# Antibody swaps against a DUF3144 domain-containing protein

The target was a DUF3144 domain-containing protein: MSDAEQHKYCTNKFIELANQLKGENIDTTLISGALMTASGIYSTYVAAGNDGALEPSGVEKVVTLYRRTLEHHQKVKRSQLEGASAGEGDGGQWSGTES

The starting Fv, with heavy (HC) and light (LC) chains each numbered sequentially, was: VH: QVQLQQSGADLVRPGASVKLSCTASGFTFTDYGMHWVKQRPEQGLEWIGRINPSSGGTKYAPKFQDKATLTADTSSNTAYLQLSSLTSEDTAVYYCGRDHFDVSWGQGTTLTVSS VL: DIVMTQSQKLMSTSVGDRVSITCKASQIVYMLLAWYQQKPGQSPKPLIYLADERETGVPDRFTGSGSGTDFTLTINNVQSDDLADYFCLQNYYNQLTFGAGTKLELK

The two are predicted to dock like this:
């Protein structure tokens, strides 16, 4: 399995867990915040190890990665909404392509 | 403007130690990790390690764990690379580099180890 | 450890051509990949950061593309001044990893 496939697999597992927590009646705003916190903790571990902290420039890298990821997701959502509006007679033809 | 001024070329004998310097200006020294890199002809660029200038925290490539020591002096905005037990294999150009979205390099220091 | 692979060690080209140099990471680096130009006796010159952002002063005939693990530096309308070594660099993880470089020369 390529790194791209493994990344998609991991992302799907996190979303499955978030949906499970939602099913336990945990507020989605809390779940969203928890995912962000977990990402920050793990990103620090990856970049600086167990005993290290990020310099401000390292924090900036993580923030930039998140910003580009979120912006990409907005492009995907807009494409889905435009496709659904344009293709209402087509039965929901969403592209599965994602970067 | 980001500037990294490295110490001048050095010629040293095998078995000695050397301490190379990299003085920063044009940015907040403690906001960025500082890398050191070795370049020999035909062997490309090799990462030696990095230092967090504010904490003094370091990480080294395994190959350089027992060869290199990185330090930083925040009062002079200077990072240092100390190389010990020099051999001819240490003859190279050494670069310091400020870590950001890319790496901003100093001009390089040529080290020659020769009897 | 992460490996950055540039599969072409040497590329021969002509002035005016379009050249594509590839870099593949053994692990995902997202968009934290940079491209450098290096000529003999000189320090590396930055060209591209964040996979596709040109450094100030770099002509727009240099373009970077890709994300994740597969990256490309494209040089359109190659000039004689573009004959150099080109290498990729990842700086996402807590270490730097370099491609071995691709030398661009005239046919």
């Amino acid at each position: 399995m390529s790194d791209a496939e493994q990344h998609k697999y991991c992302t799907n597992k996190f979303i499955e867990l978030a949906n499970q927590l939602k099913g336990e009646n945990i507020d989605t705003t809390l779940i969203s915040g928890a995912l962000m916190t977990a990402s920050g903790i793990y990103s620090t571990y990856v970049a600086a190890g167990n005993d290290g902290a990020l310099e401000p420039s390292g924090v900036e890298k993580v923030v930039t990665l998140y910003r580009r990821t979120l912006e990409h997701h907005q492009k995907v959502k807009r494409s889905q909404l435009e496709g659904a509006s344009a293709g209402e007679g087509d039965g929901g033809q969403w592209s599965g392509t994602e970067s | 403007q980001v500037q990294l001024q490295q110490s001048g070329a050095d010629l040293v004998r095998p078995g000695a130690s050397v301490k190379l310097s990299c003085t920063a200006s044009g940015f907040t020294f403690t906001d960025y990790g500082m890398h050191w890199v070795k370049q020999r002809p035909e062997q490309g660029l090799e990462w030696i390690g990095r230092i967090n200038p504010s904490s003094g925290g370091t990480k080294y490539a395994p190959k350089f764990q027992d060869k290199a020591t990185l330090t930083a002096d925040t009062s002079s905005n200077t990072a240092y690379l100390q190389l010990s037990s020099l051999t001819s294999e240490d003859t190279a150009v050494y670069y310091c580099g400020r870590d950001h979205f890319d790496v901003s390099w100093g001009q390089g220091t040529t080290l020659t180890v020769s009897s | 450890d992460i490996v950055m692979t540039q599969s072409q060690k040497l590329m021969s080209t002509s002035v005016g051509d379009r050249v594509s140099i590839t870099c593949k990471a053994s692990q995902i680096v997202y968009m934290l990949l940079a491209w450098y130009q290096q000529k003999p006796g000189q320090s590396p010159k930055p060209l591209i950061y964040l996979a596709d952002e040109r450094e100030t002063g770099v002509p727009d005939r240099f373009t970077g593309s890709g994300s994740g693990t597969d990256f490309t530096l494209t040089i359109n309308n190659v000039q004689s001044d573009d004959l150099a070594d080109y290498f990729c660099l990842q700086n996402y993880y807590n270490q730097l990893t370099f491609g071995a470089g691709t030398k661009l020369e005239l046919k």

Every structure was predicted, and every binding outcome was computed from those structures rather than measured.

## The CDR1 loops and HC CDR3

The first mutant combined HC Y32H, HC F101L and LC M31D, and showed better predicted binding than the start. LC Met31 had rested against target Thr64, Leu65 and Arg68, whereas the aspartate concentrated on Arg68 and formed a salt bridge. HC His32 still touched target Ser57, and HC Leu101 kept the phenylalanine's partners, although HC His100 lost its hydrogen bond to target Glu60. The new charge pair was a plausible cause, but was not isolated. All three swaps entered the template, the best design so far.

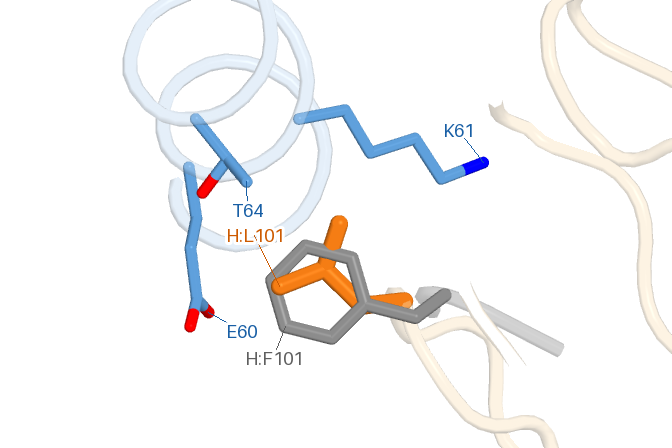
HC F101L beside target Glu60, Lys61 and Thr64, with the old side chain gray, the new one orange and target residues blue. Each close-up shows one of several predicted models, with close polar atoms joined by dashes; the discussion ignores those that don't recur across predictions.

The mutant with HC D31L and LC Y93A was predicted to bind far less strongly than the template. HC Asp31 had lain against target Pro56 and made backbone-mediated hydrogen bonds with Ser57, while LC Tyr93 only grazed target Val46. No reliable pose emerged, so suspicion fell on the loss of the aspartate only because it had been more engaged.

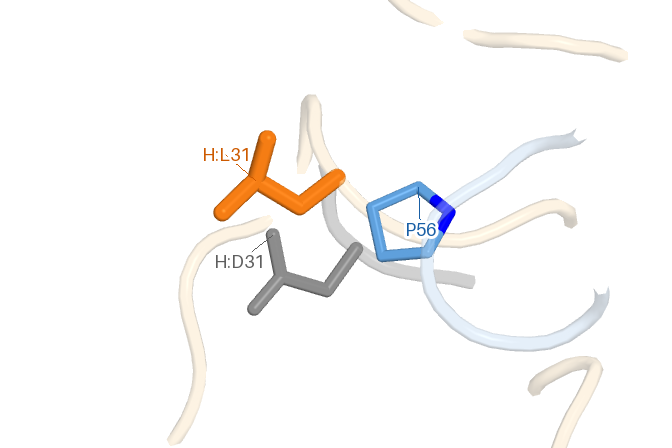
HC D31L beside target Pro56.

Modelling HC D31I with LC N94M suggested much poorer binding. A hydrophobic residue again replaced the aspartate near target Pro56 and Ser57, and LC CDR3 gave up the asparagine touching target Ala47. The complex could not be placed with confidence, and neither swap could be blamed alone.

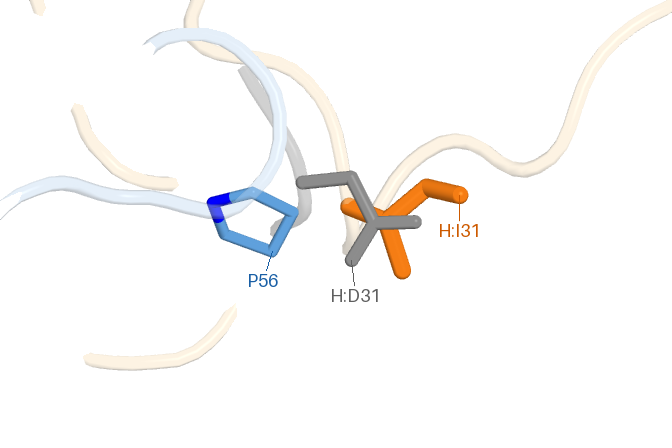
HC D31I beside target Pro56.

## The loops around target Lys61

Computationally, the mutant carrying LC N94W bound unfavorably compared with the template. The asparagine had touched only target Ala47, while the indole also reached Val46, Leu54, Gly58, Lys61 and Val62. That wider footprint did not explain the loss, though so large a ring may have fitted awkwardly.

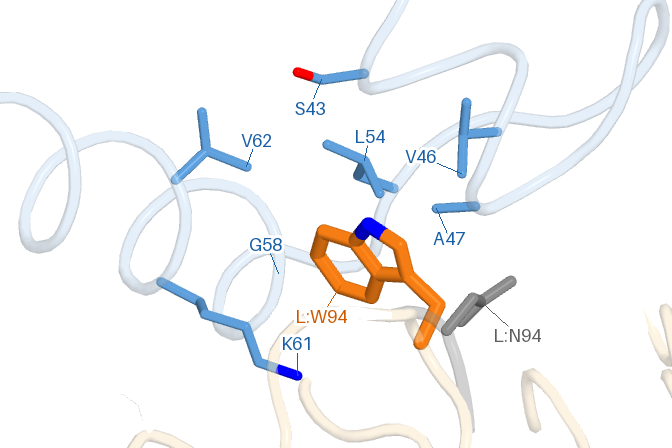
LC N94W among target Val46, Ala47, Leu54 and Lys61, with the old binder laid onto the new pose.

The model suggested that HC D99G, LC L32Y and LC Y93W together severely hindered recognition. HC Asp99 had formed a salt bridge with target Lys61 and a hydrogen bond to Ser57, and LC Leu32 had leaned on target Lys61 and Leu65. Removing the charge, or enlarging either LC side chain, could have been why no credible pose was found.

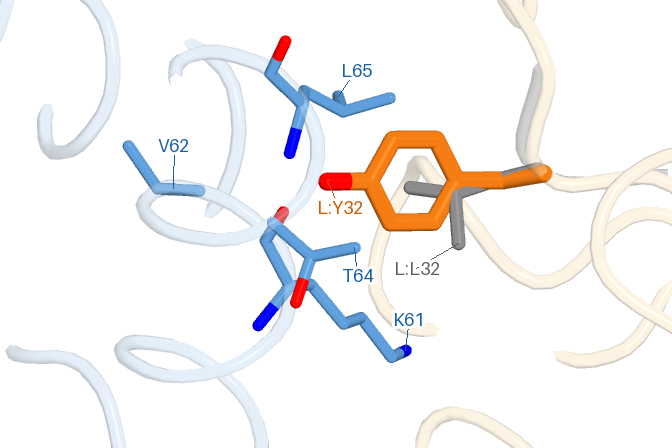
LC L32Y overlaid on the template's pose, near target Lys61, Val62, Thr64 and Leu65.

The predicted effect of HC D31S, HC D99Y and LC N91Q was to reduce binding sharply. The two aspartates had held target Ser57 and Lys61, and LC Asn91 had shared a backbone hydrogen bond with that lysine. The mutant's placement was uncertain, perhaps because so much of one polar network changed at once.

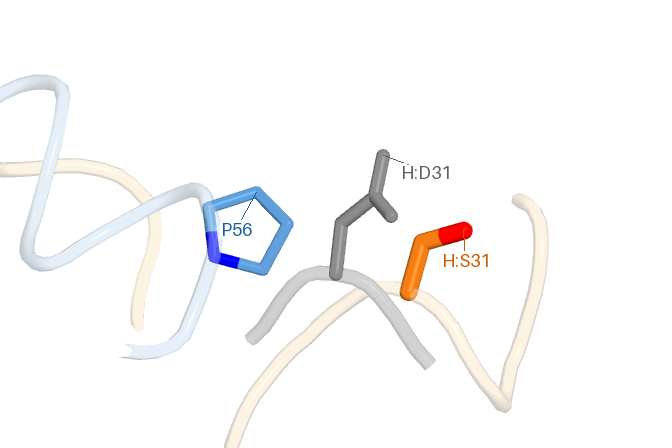
HC D31S overlaid on the template's pose, near target Pro56.

## The light chain along target Leu65 and Arg68

The LC D52N mutant showed essentially unchanged predicted binding and was not kept. Its CDR2 salt bridge to target Arg68 became a hydrogen bond. With LC Asp31 and Glu53 also near the arginine, a neutral polar partner apparently sufficed here.

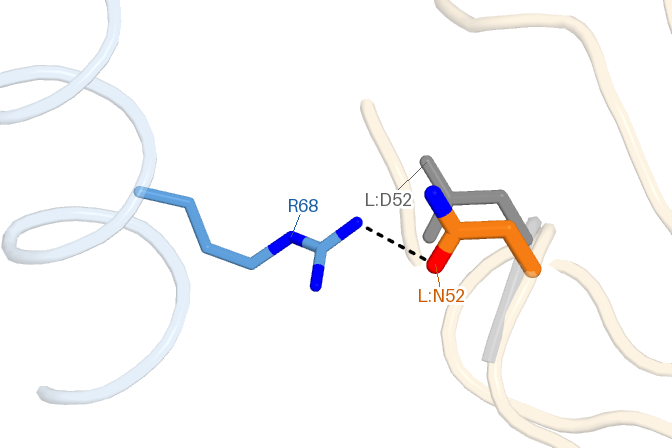
LC D52N beside target Arg68.

With LC I28F and LC L32G, the antibody was expected to bind less strongly than the template. LC Phe28 touched target His7, but the isoleucine's backbone hydrogen bond with target Asp3 was gone. LC Gly32 scarcely reached target Leu65 and left Lys61 altogether. LC Tyr30 also lost its packing, and HC Leu101 traded target Glu60 for Leu65, suggesting a disturbance beyond the two sites.

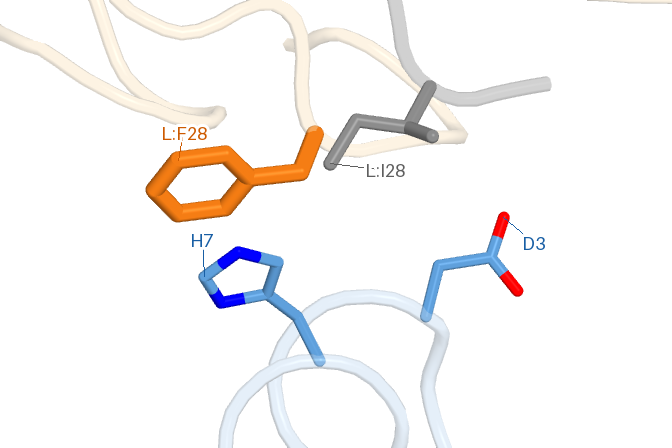
LC I28F beside target Asp3 and His7.

Modelling LC Y92F suggested unchanged binding. The ring stayed on target Leu65 and also reached Val46, so the hydroxyl seemed dispensable. The template retained tyrosine.

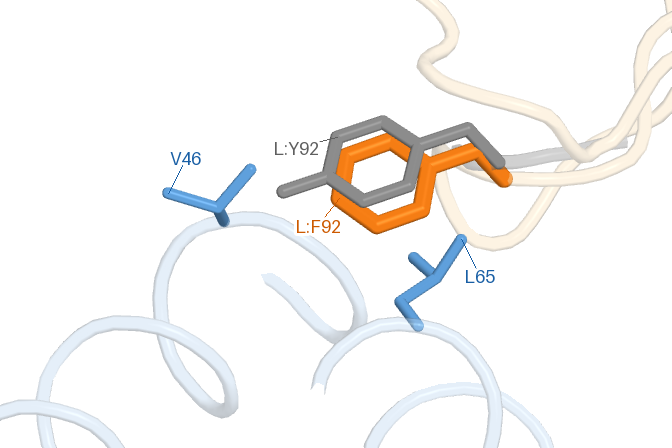
LC Y92F beside target Val46 and Leu65.

In the computation, LC L50I bound comparably to the template. Isoleucine preserved the backbone hydrogen bond with target Arg68 but lost the leucine's packing against Thr64 and Arg68, apparently at little cost. Leucine stayed.

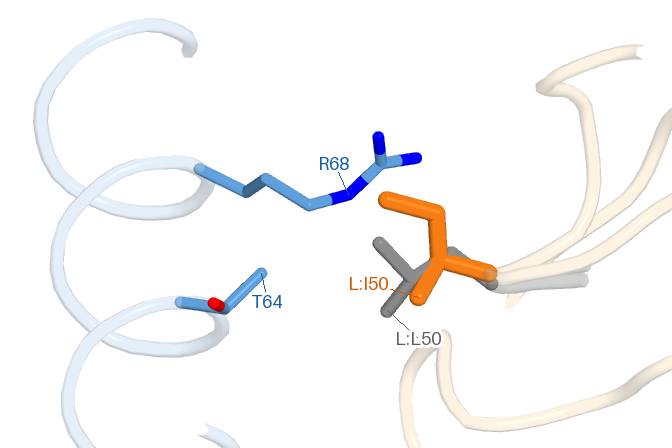
LC L50I beside target Thr64 and Arg68.

## The charged patches at target Glu55, Lys61 and Arg68

The model indicated that HC N52K, HC D99P and LC Y93N greatly hindered recognition. HC Asn52 had touched target Glu55, so lysine offered a possible charge pair, but proline removed the carboxylate facing target Lys61 and may have distorted HC CDR3. LC Tyr93 had made only a marginal contact. Without a trustworthy pose, these effects could not be separated.

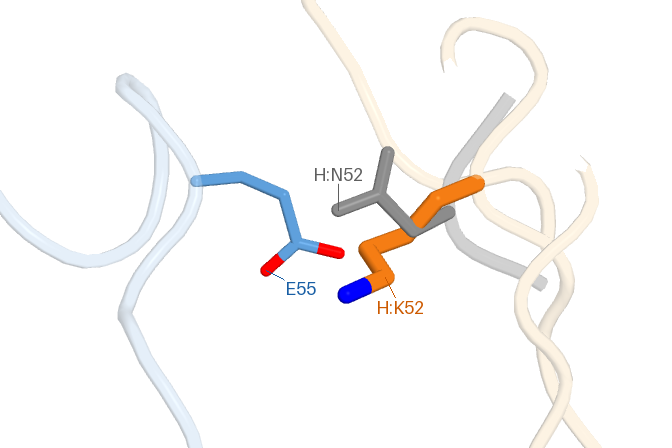
HC N52K overlaid on the template's pose, near target Glu55.

What LC D31K and LC L50I did to predicted binding was reduce it. LC Lys31 touched target Ser99 and put a positive charge next to target Arg68, where the salt bridge had been. LC Ile50 contacted that arginine without the backbone hydrogen bond. Since L50I alone had been neutral, the charge reversal was the likely cause.

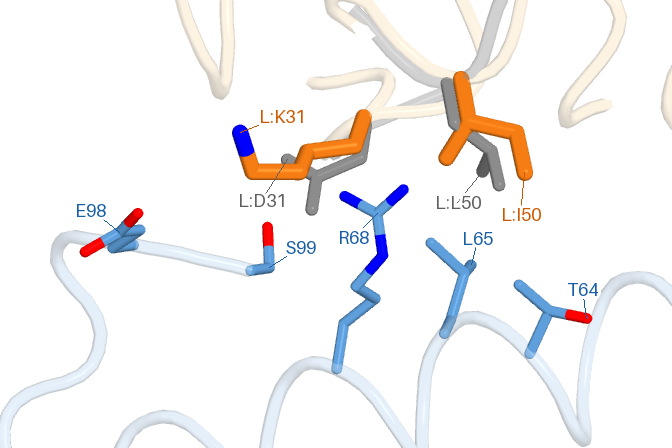
LC D31K and LC L50I near target Thr64, Leu65, Arg68, Glu98 and Ser99.

The mutant with HC V103F and LC L32F showed far poorer predicted binding. HC Val103 had made no consistent target contact, whereas LC Leu32 had sat against target Lys61 and Leu65. A ring might have crowded that spot or reshaped HC CDR3, but there was no dependable structure to check.

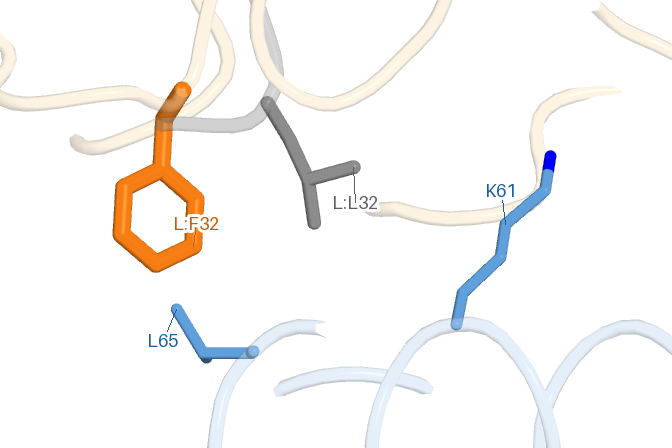
LC L32F beside target Lys61 and Leu65.

The mutant pairing LC Y30R with LC N94Q was predicted to bind more strongly than the template. LC Arg30 kept target Leu65 but released His7. LC Gln94, one methylene longer than asparagine, held target Ala47, added Ala48 and hydrogen-bonded to Glu55. Elsewhere, HC Leu101 left target Glu60, and LC Ile28 exchanged its hydrogen bond with target Asp3 for packing. The glutamine's polar reach may have helped, although neither swap was tested alone. Both joined the template.

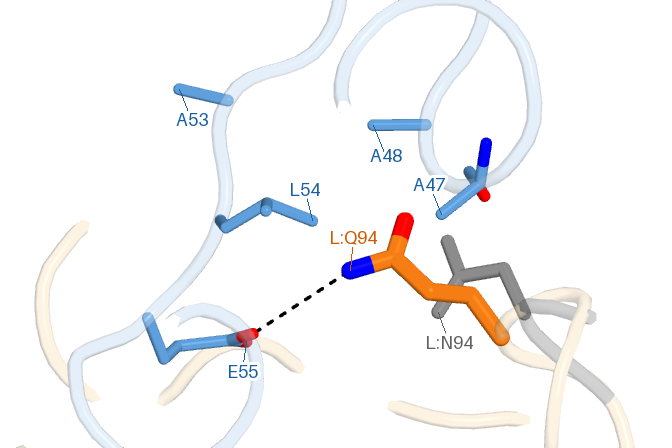
LC N94Q among target Ala47, Ala48, Ala53, Leu54 and Glu55.

Modelling HC G33L suggested better binding. This CDR1 glycine had only brushed target Glu55 and Ser57, and leucine now packed against Glu55. That glutamate lost its salt bridge with HC Arg50 and its contact with HC Asn52, so leucine's particular fit presumably outweighed both. The swap was carried forward.

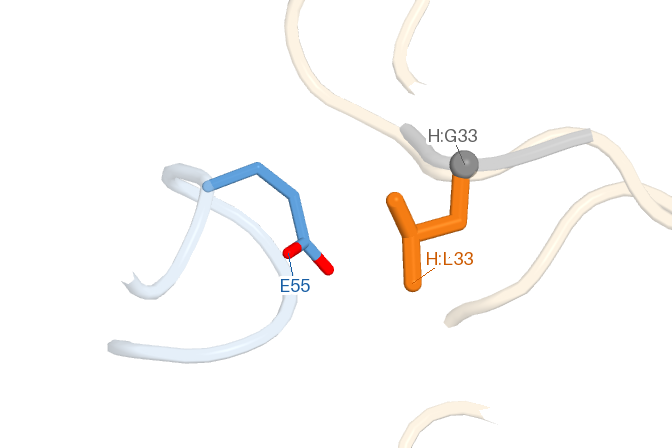
HC G33L beside target Glu55.

Computationally, the mutant with LC I28H and LC L50Q bound less favorably than the template. Histidine added a hydrogen bond to the existing contact with target Asp3. Glutamine kept both interactions with target Arg68 but lost Thr64. Because isoleucine had shed that threonine contact harmlessly, the contacts offered no clear explanation.

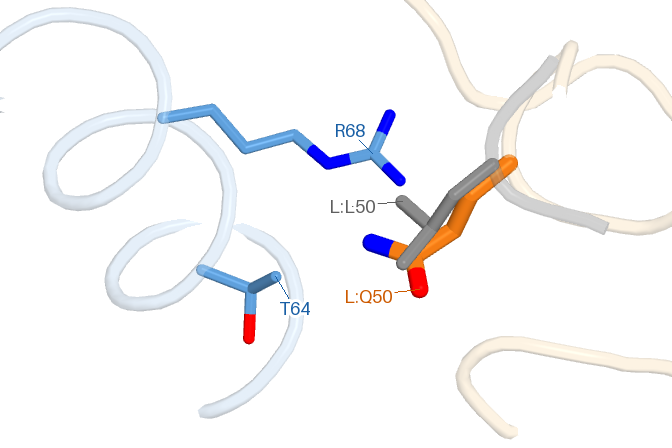
LC L50Q beside target Thr64 and Arg68.

## The heavy chain near target Ser57

The model suggested that HC D99Q severely hindered recognition. The aspartate had supplied a salt bridge to target Lys61 and a backbone hydrogen bond with Ser57, and the longer, neutral glutamine yielded no convincing pose. This isolated swap implied a need for a short acidic side chain, consistent with the losses in mutants carrying glycine, tyrosine or proline there.

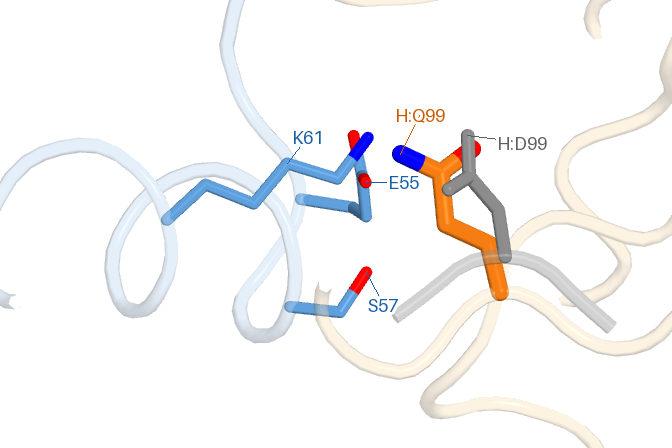
HC D99Q overlaid on the template's pose, near target Glu55, Ser57 and Lys61.

The predicted effect of HC L33I was to reduce binding. Isoleucine still contacted target Glu55, but HC Asp99 lost its backbone hydrogen bond with target Ser57. Branching closer to the main chain may have nudged the neighboring loop, and leucine was retained.

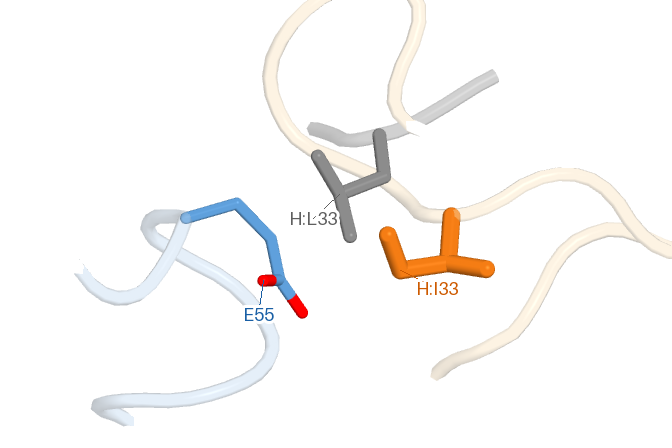
HC L33I beside target Glu55.

## The whole interface

The best design carried HC Y32H, G33L and F101L with LC Y30R, M31D and N94Q: VH: QVQLQQSGADLVRPGASVKLSCTASGFTFTDHLMHWVKQRPEQGLEWIGRINPSSGGTKYAPKFQDKATLTADTSSNTAYLQLSSLTSEDTAVYYCGRDHLDVSWGQGTTLTVSS VL: DIVMTQSQKLMSTSVGDRVSITCKASQIVRDLLAWYQQKPGQSPKPLIYLADERETGVPDRFTGSGSGTDFTLTINNVQSDDLADYFCLQNYYQQLTFGAGTKLELK

It was predicted to bind far better than the start, with moderate confidence in the modelled interface.

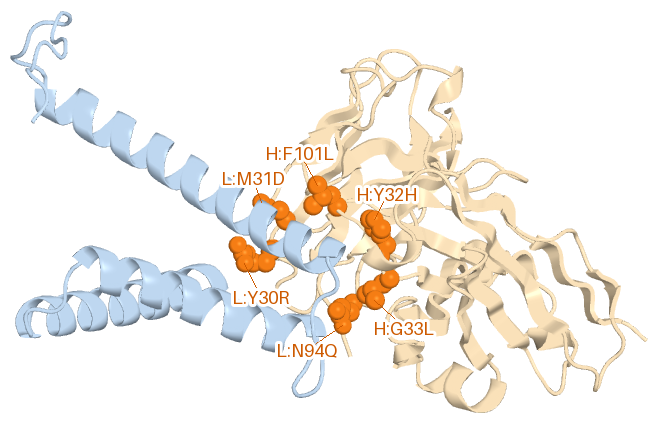
The final complex, with the target pale blue, the binder pale orange and the changed side chains as orange spheres.

The predictions favored acidic side chains facing the target's basic helical residues: most clearly HC Asp99 against Lys61, and probably LC Asp31 against Arg68. LC Asp52 and Glu53 also paired with that arginine, though the charge at 52 was expendable. Beside target Glu55, they favored leucine at HC 33 over glycine or isoleucine. They also favored the long polar pair LC Gln94 and Arg30, which in the final model hydrogen-bonded to target Glu55 and Thr69, respectively.

HC Asp31 at target Pro56 and Ser57, and the medium-sized aliphatic LC Leu32 at target Lys61 and Leu65, looked worth preserving, although they were changed only alongside other swaps. LC 50 and 92 tolerated conservative replacements. The changes to avoid, on these predictions, were replacing HC Asp99, putting a positive charge at LC 31, and placing a bulky tryptophan at LC 94, however much extra surface it touched.